The target is UPF0102 protein DD236_09840 from Ancrocorticia populi.

Target sequence: MSTASSAVETPHILRPPYRDEQIDLGKEWDPPELRCGSTTQELGVWGEEVAYRHLRARSIQILERNWRCRRGEIDLICYDPARGSIFACEVKTRRDHGRVPAIESISRAKLARLRQLLAFWISTHNMHAELLEIDVIAITVSADHSWNLCHIEGVL

Starting minibinder, the first template: MPDRRVRVHIPVFDPSGEKLVDLEFDFDFDEVSAAEIFARIDDRLDELRRRGPIRYAIMMVMSGDAYAAFLR

The predicted pose of the binder on its target:
């Protein structure tokens, strides 16, 4: 765990800190390297970094990374100005899947849980949110270390 | 109306990690199937692979409505 606790500690009653910062737009997307022999835990960390860079390359503002509370955890909380939404993003990274990452591994119960956690985050951070969504980023890594990413916006 | 488009971005690299090209596609599931999308992607990757080994990633962005169509 890197610095999630210190970022969560800052009270941003009126606006999120990442919303006021300059966002580097237009930078060429540059994927991180996946090390040979990575463990399942290391693969997950890599996948979250890939998702983070993907979101940044799409000019999406990252409000939280690895936010935790007593009720659970959200991988990423973001603001997408194009959609006008604050969304929680679940990142799933798996090995040896086909060409199309499947999100069937994300149950209705998990989605409902993410919606509850996001609402709690909104409430405790005094954020103004007109649209709340859940996004999923599914990443599949093949044995030859090729990989695919599927970003599903606004999962129903 | 339902947005059934999928945007695809495929950065392609040589084995040393130098970027060769960025492939970009914009498909409409009202016009093509998922199988056709991957066939077109594979054709372009095969053209590049004839010039030497490559590494790449396939990144797709779509709405929940488009994803439901994608699964059909």
């Amino acid at each position: 765990m890197s610095t999630a606790s210190s970022a969560v500690e800052t009270p941003h009653i009126l606006r999120p800190p990442y919303r006021d910062e300059q966002i580097d737009l237009g930078k060429e997307w540059d994927p991180p390297e996946l090390r040979c022999g990575s463990t399942t835990q290391e693969l997950g960390v890599w996948g979250e970094e890939v998702a983070y860079r993907h979101l940044r390359a799409r000019s999406i503002q990252i409000l939280e990374r690895n936010w935790r509370c007593r009720r659970g955890e959200i991988d990423l909380i973001c603001y997408d100005p194009a959609r006008g939404s604050i969304f929680a993003c679940e990142v799933k990274t798996r090995r040896d899947h086909g060409r199309v990452p499947a999100i069937e591994s994300i149950s209705r119960a998990k989605l409902a849980r993410l919606r509850q956690l996001l609402a709690f985050w909104i409430s405790t951070h005094n954020m103004h949110a007109e649209l709340l969504e859940i996004d999923v980023i599914a990443i599949t890594v093949s044995a030859d270390h090729s990989w695919n990413l599927c970003h599903i916006e606004g999962v129903l | 109306m339902p947005d059934r488009r999928v945007r695809v971005h495929i950065p392609v690299f040589d084995p040393s990690g130098e970027k060769l090209v960025d492939l970009e596609f914009d498909f409409d599931f009202d016009e093509v199937s998922a199988a056709e999308i991957f066939a077109r992607i594979d054709d372009r990757l095969d053209e590049l692979r004839r010039r030497g080994p490559i590494r790449y990633a396939i990144m797709m962005v779509m709405s929940g409505d488009a994803y439901a169509a994608f699964l059909r």

All structures and binding effects here are model predictions, and experiments might show something different.

## Positions 7 and 67

What happens with glutamine in place of the binder's Arg7 and isoleucine in place of Tyr67? The mutant is far less likely to bind, by the model, and cannot be placed reliably on the target.

Arg7, on the first strand, sits near the target's like-charged Arg58. Tyr67, on the second helix, hydrogen-bonds to the target's Ile103 backbone and rests against Ile103, Cys150 and Ile152. Isoleucine lacks both ring and hydroxyl, a plausible cost, though the substitutions are not separated.

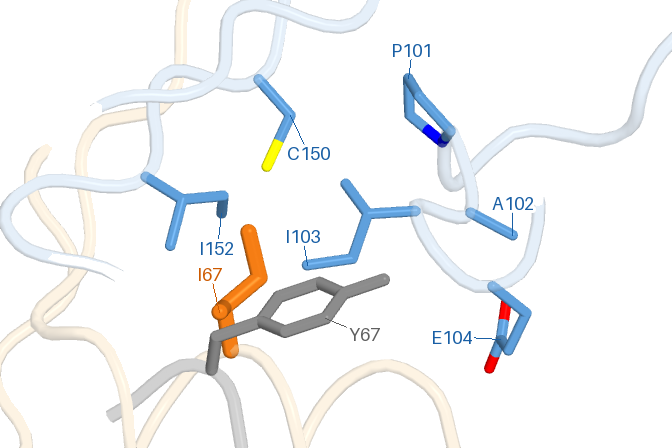
Isoleucine (new, orange) in place of Tyr67 (old, gray), overlaid on the template's pose near target Ile103, Cys150 and Ile152 (blue). Only one of the repeated predictions is pictured each time, with dashes for its possible hydrogen bonds; the text counts only contacts that most of the models share.

## Positions 57 and 59

How does the binder fare with proline in place of Ala57 and alanine in place of Met59? Predicted binding improves, and this mutant becomes the template.

Loop residue 57 keeps its contact with the target's Trp147. On the third strand, Met59 touches target Trp29, Trp147 and Leu149, whereas alanine touches only Leu149. Between them, the binder's Ile58 gains a backbone hydrogen bond to target Asn148. A stiffer loop, a smaller side chain or both may let the strand settle.

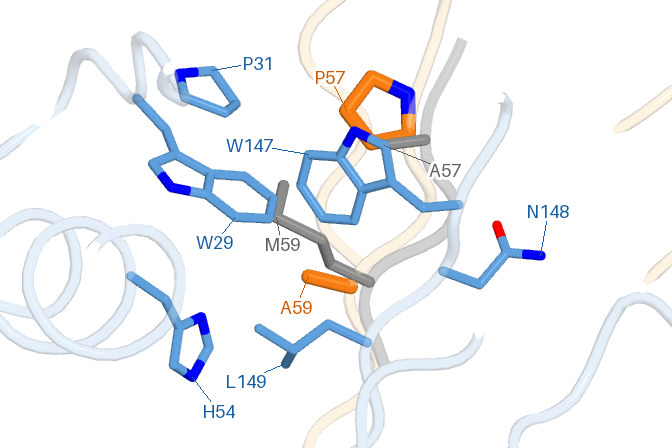
Proline in place of Ala57 and alanine in place of Met59, near target Trp29, Trp147 and Leu149.

## Positions 63 and 70

What about proline in place of the binder's Ser63 and asparagine in place of Phe70? This pair ranks far worse.

Phe70, on the second helix, leans on the target's Val100, a contact the polar asparagine does not hold. Proline, ending the third strand, only grazes target Glu153 but restricts the backbone. The binder moves, and its Ile58 and Tyr67 lose hydrogen bonds to the target. Either substitution could be responsible.

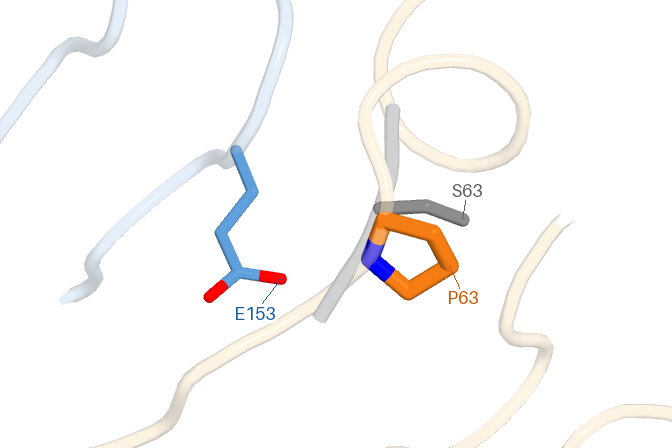
Proline in place of Ser63, beside target Glu153.

## Positions 57 and 62

Does anything change with asparagine in place of the binder's Pro57 and valine in place of Met62? Predicted binding is essentially unchanged, so the template stays.

Asparagine adds hydrogen bonding to the target's Trp147. Valine keeps the third strand's backbone bonds to target His151 and Glu153, but loses methionine's contact with Cys150 and Ile152. The binder repositions, and gains and losses may roughly cancel.

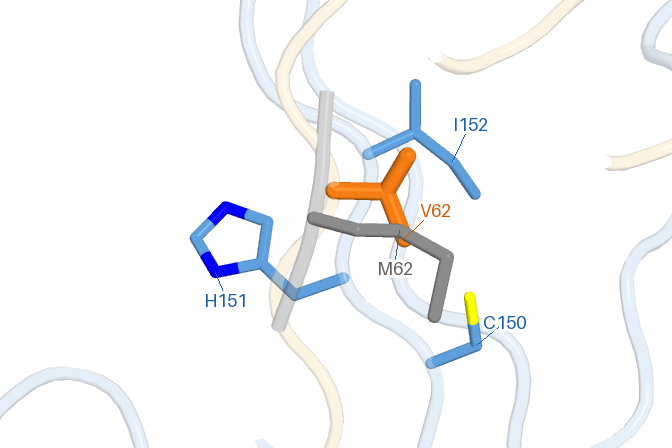
Valine in place of Met62, near target Cys150, His151 and Ile152.

## Positions 63 and 70 again

How do isoleucine in place of the binder's Ser63 and methionine in place of Phe70 perform? Predicted binding is greatly reduced, and the model finds no convincing arrangement for the complex.

Ser63 only brushes the target's Ile152 and Glu153, while Phe70 meets Val100. A bulky, greasy residue may not suit the strand's end, or flexible methionine may cover Val100 poorly. With no reliable structure, both are guesses.

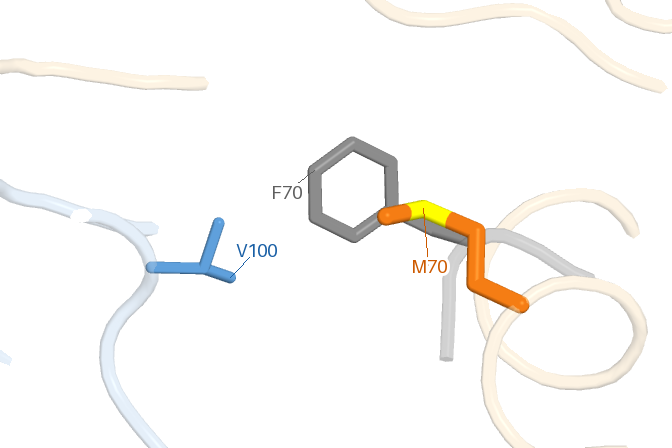
Methionine in place of Phe70, overlaid on the template's pose near target Val100.

## Positions 64 and 70

What comes of alanine in place of Gly64 and leucine in place of Phe70, both in the binder's second helix? The mutant is predicted to bind more tightly and takes over as the template.

The contacts do not show why. Residue 64 still skims the target's Ile152 and Glu153, and leucine still meets Val100. Alanine and leucine both favor helices, so a steadier helix is one possibility.

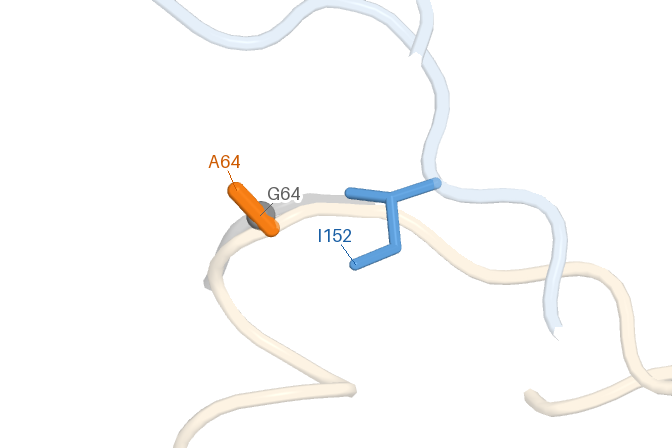
Alanine in place of Gly64, beside target Ile152.

## Position 42

What does isoleucine in place of the binder's Asp42 do? It makes the mutant less likely to bind, by the model.

Asp42, on the first helix, forms a salt bridge with the target's Arg99, while isoleucine finds no lasting partner. The binder's nearby Phe38 also loses hold of target Arg99 and Val100. The charge pair probably helps secure this helix against the target's loop.

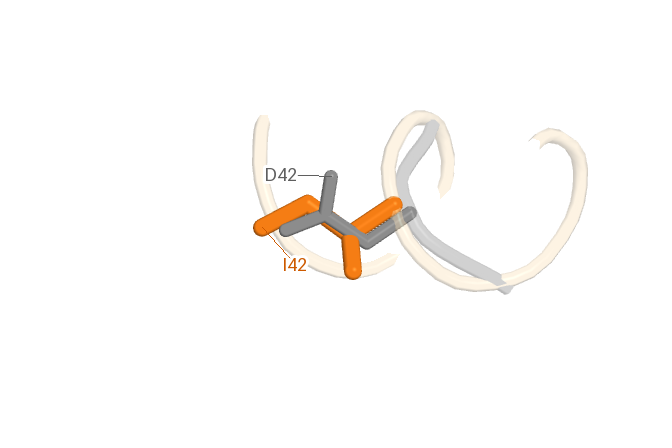
Isoleucine in place of Asp42, with the template overlaid on the new pose and no target residue close enough to draw.

## Positions 38 and 70

What is the effect of tyrosine in place of the binder's Phe38 and isoleucine in place of Leu70? The mutant ranks worse than the template.

Phe38 lies against the target's Arg99 and Val100, but tyrosine keeps only a faint contact with Val100, perhaps because its hydroxyl is awkward to accommodate. Isoleucine still reaches Val100, though its branching close to the backbone suits a helix less well. Either could contribute.

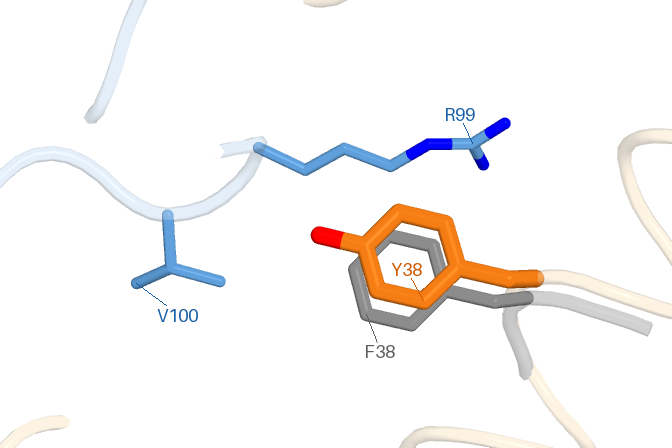
Tyrosine in place of Phe38, near target Arg99 and Val100.

## Positions 56 and 61

Where do leucine in place of the binder's Tyr56 and tryptophan in place of Val61 lead? The mutant is predicted to bind far more weakly, with no dependable docking position.

Tyr56 is a loop residue without a consistent target partner. Val61, on the third strand, nestles among the target's Arg58, His151 and Glu153. Crowding by tryptophan is the natural suspect, although the loop substitution could also matter.

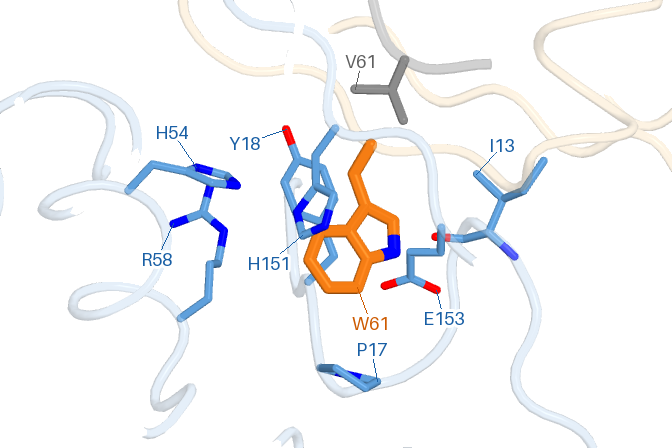
Tryptophan in place of Val61, with target His54, Arg58, His151 and Glu153.

## Position 67

What follows from leucine in place of the binder's Tyr67, on its own? Predicted binding is reduced.

In this template, tyrosine hydrogen-bonds to the backbone of target Pro101 and Ile103, and touches Val100, Ile103, Cys150 and Ile152. Leucine keeps the contacts with Ile103 and Ile152 and loses the rest. The site appears to reward a ring that spans the hydrophobic patch and carries a hydroxyl to the loop.

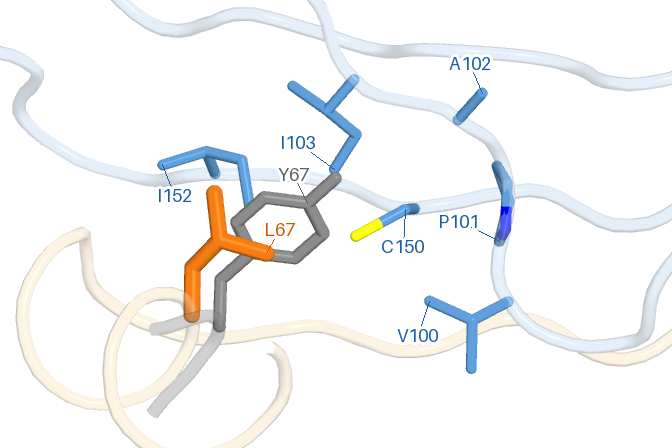
Leucine in place of Tyr67, among target Val100, Pro101, Ile103, Cys150 and Ile152.

## Position 57

How about leucine in place of the binder's Pro57? By the model, this mutant is less likely to bind.

Both side chains rest on the target's Trp147, but with leucine the binder's Ile58 loses its backbone hydrogen bond to target Asn148. That suggests the local backbone shape matters more here than extra hydrophobic bulk.

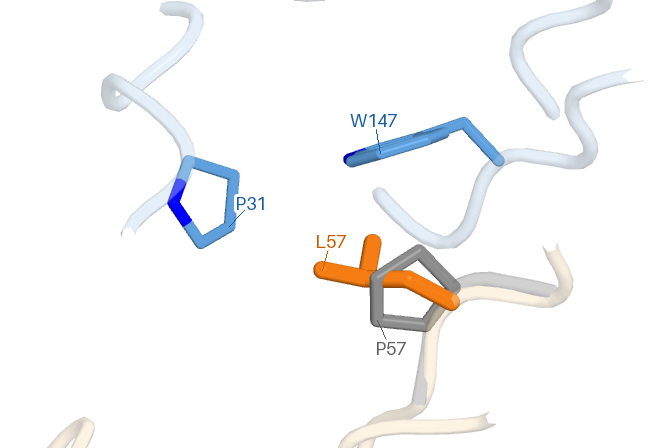
Leucine in place of Pro57, near target Pro31 and Trp147.

## Positions 56 and 59

What results from arginine in place of the binder's Tyr56 and glycine in place of Ala59? The mutant ranks about level with the template, which is kept.

Arginine makes a new hydrogen bond to the target's Trp147 backbone. Glycine gives up alanine's contact with target Trp29 and only brushes His54 and Leu149. As the binder shifts, its Arg55 and Ile58 reach Trp29 while Pro57 leaves Trp147, apparently an even trade.

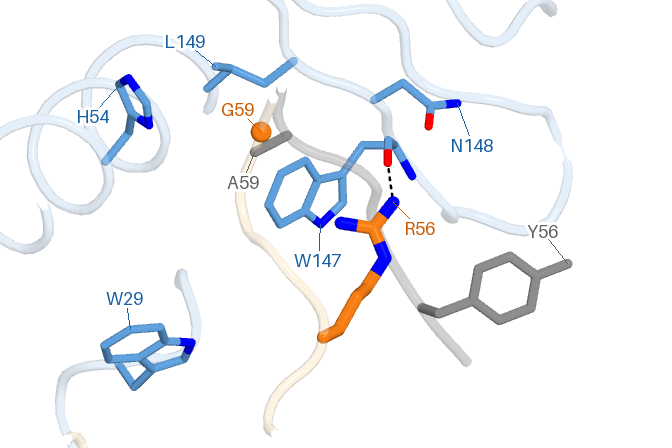
Arginine in place of Tyr56 and glycine in place of Ala59, near target Trp29, Trp147 and Leu149.

## Position 59

What happens with tyrosine in place of the binder's Ala59? Predicted binding falls sharply.

Alanine fits against the target's Trp29 and Leu149. Tyrosine reaches His54, Trp147 and Leu149, but the binder is displaced: its Phe38 leaves target Arg99, and its Tyr67 leaves Cys150. The ring seems too large to fit without disturbing contacts elsewhere.

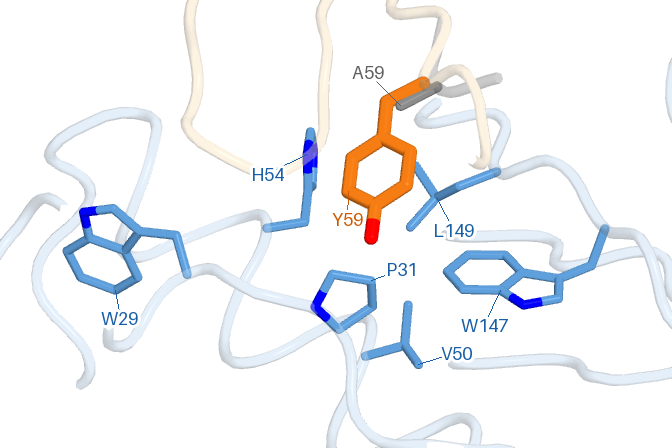
Tyrosine in place of Ala59, among target Trp29, His54, Trp147 and Leu149.

## Positions 55 and 67

How does the binder respond to glutamine in place of Arg55 and lysine in place of Tyr67? The mutant ranks much worse.

Loop position 55 has no regular target contact before or after. Lysine still touches the target's Ile103 and Ile152, but loses tyrosine's hydrogen bonds and brings a charge to a hydrophobic patch. The binder moves, breaking the contacts of its Phe38 and Asp42 with the target's loop. Lysine is the likelier cause, though it is not tested alone.

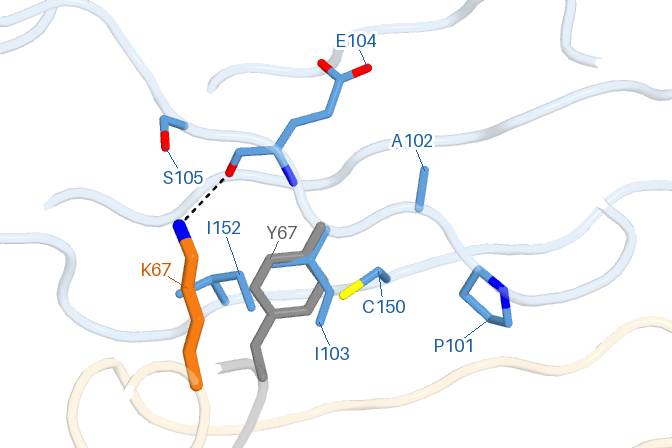
Lysine in place of Tyr67, near target Pro101, Ile103, Cys150 and Ile152.

## Position 63

What about asparagine in place of the binder's Ser63? The mutant is more likely to bind, by the model, and becomes the template.

Both residues only skim the target's Ile152 and Glu153, so contacts do not explain the gain. Asparagine often suits the start of a helix, and may steady the junction between the third strand and the second helix.

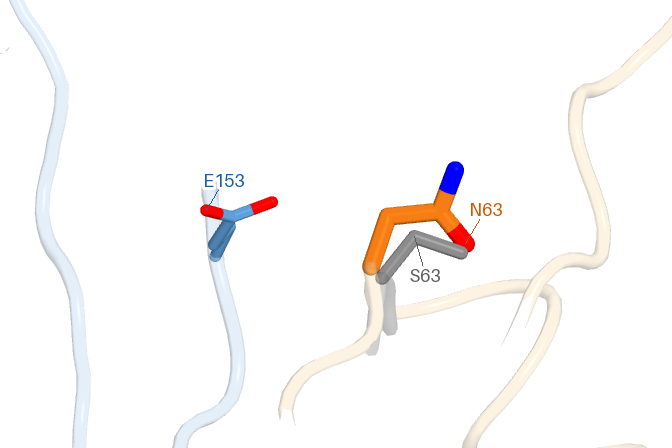
Asparagine in place of Ser63, beside target Glu153.

## Positions 13 and 62

What do arginine in place of the binder's Phe13 and leucine in place of Met62 bring? The model predicts far weaker binding.

Phe13, on the first strand, lightly touches the target's Trp29 and Asp30, and arginine forms a salt bridge with Asp30. Leucine preserves the strand's backbone bonds but loses contact with target Cys150 and Ile152. Valine lost the same contacts in a mutant that held its rank, so that loss may not be the whole explanation.

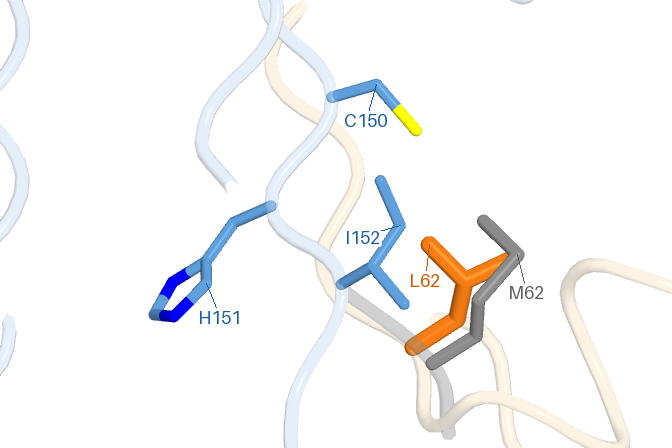
Leucine in place of Met62, near target Cys150, His151 and Ile152.

## Positions 13 and 24

How do tryptophan in place of the binder's Phe13 and proline in place of Glu24 compare with the template? Together they rank worse.

Tryptophan loses phenylalanine's light touch on the target. Glu24, on the second strand, has no stable target contact, and proline only grazes target Pro17, Tyr18 and Glu21. The binder shifts, and its His9 leaves target Trp29. Proline lacks a backbone NH and may disturb the binder's own sheet, but its share is uncertain.

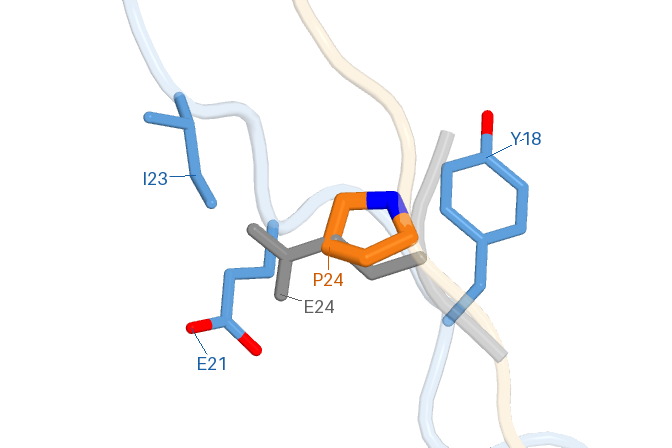
Proline in place of Glu24, with the template overlaid on the new pose near target Tyr18, Glu21 and Ile23.

## Positions 58 and 61

What is the outcome of tryptophan in place of the binder's Ile58 and histidine in place of Val61? Predicted binding drops steeply.

Tryptophan touches the target's Arg99 and Asn148 and keeps the backbone pairing with Leu149, but the hydrogen bond to Asn148 is gone. Histidine hydrogen-bonds to target His151 and Glu153 while losing valine's contact with Arg58. Despite the new interactions, one or both rings may fit this strand poorly.

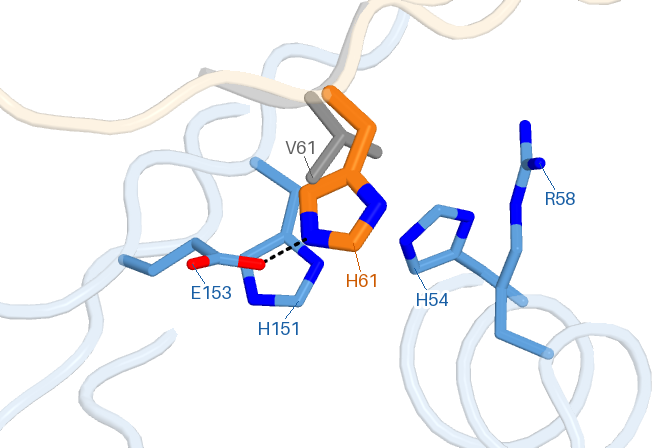
Histidine in place of Val61, among target His54, Arg58, His151 and Glu153.

## Positions 67 and 70

What happens with leucine in place of the binder's Tyr67 and isoleucine in place of Leu70? This mutant is much less likely to bind, by the model.

Leucine loses the hydrogen bonds to the target's Pro101 and Ile103 and touches only Ile152. Isoleucine still meets Val100. The drop exceeds that for Leu67 alone, hinting that isoleucine adds to the cost, although the templates differ at position 63.

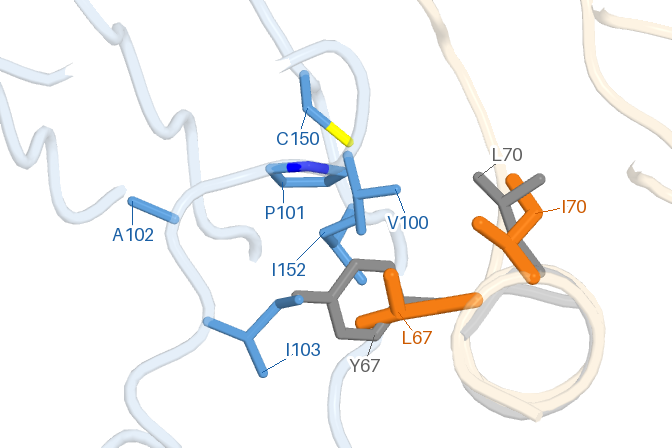
Leucine in place of Tyr67 and isoleucine in place of Leu70, near target Val100, Ile103 and Ile152.

## The resulting design

The best design carries Pro57, Ala59, Asn63, Ala64 and Leu70. It ranks far better than the starting binder, and its interface is predicted with confidence.

Its sequence: MPDRRVRVHIPVFDPSGEKLVDLEFDFDFDEVSAAEIFARIDDRLDELRRRGPIRYPIAMVMNADAYAALLR

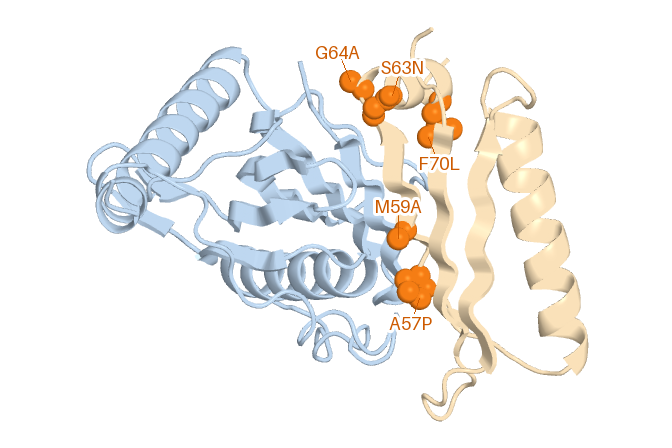
The final complex, with the target pale blue, the binder pale orange and side chains that differ from the start as orange spheres.

## What this target wants

The predictions favor a binder strand that pairs with the target's own, with binder Ile58, Met60 and Met62 making backbone bonds to target Leu149, His151 and Glu153. Compact side chains suit the positions in between: alanine at 59, against target Trp29 and Leu149, and valine at 61, among Arg58, His151 and Glu153. Proline at binder position 57 leads into this strand beside target Trp147.

At the target's loop from Arg99 to Ile103, the model prefers binder Tyr67 for its ring and hydroxyl, an acidic residue at 42 facing Arg99, and hydrophobic Phe38 and Leu70 against Val100. Asn63 and Ala64 have little contact with the target and may help through the binder's own shape.

The predictions argue against replacing the binder's Tyr67, removing the charge at 42, or putting leucine at 57 or a large ring at 59. Rings at 61 also look unfavorable, though they appear only in paired substitutions. A new hydrogen bond or salt bridge does not guarantee better predicted binding, since several mutants gain one and rank no higher.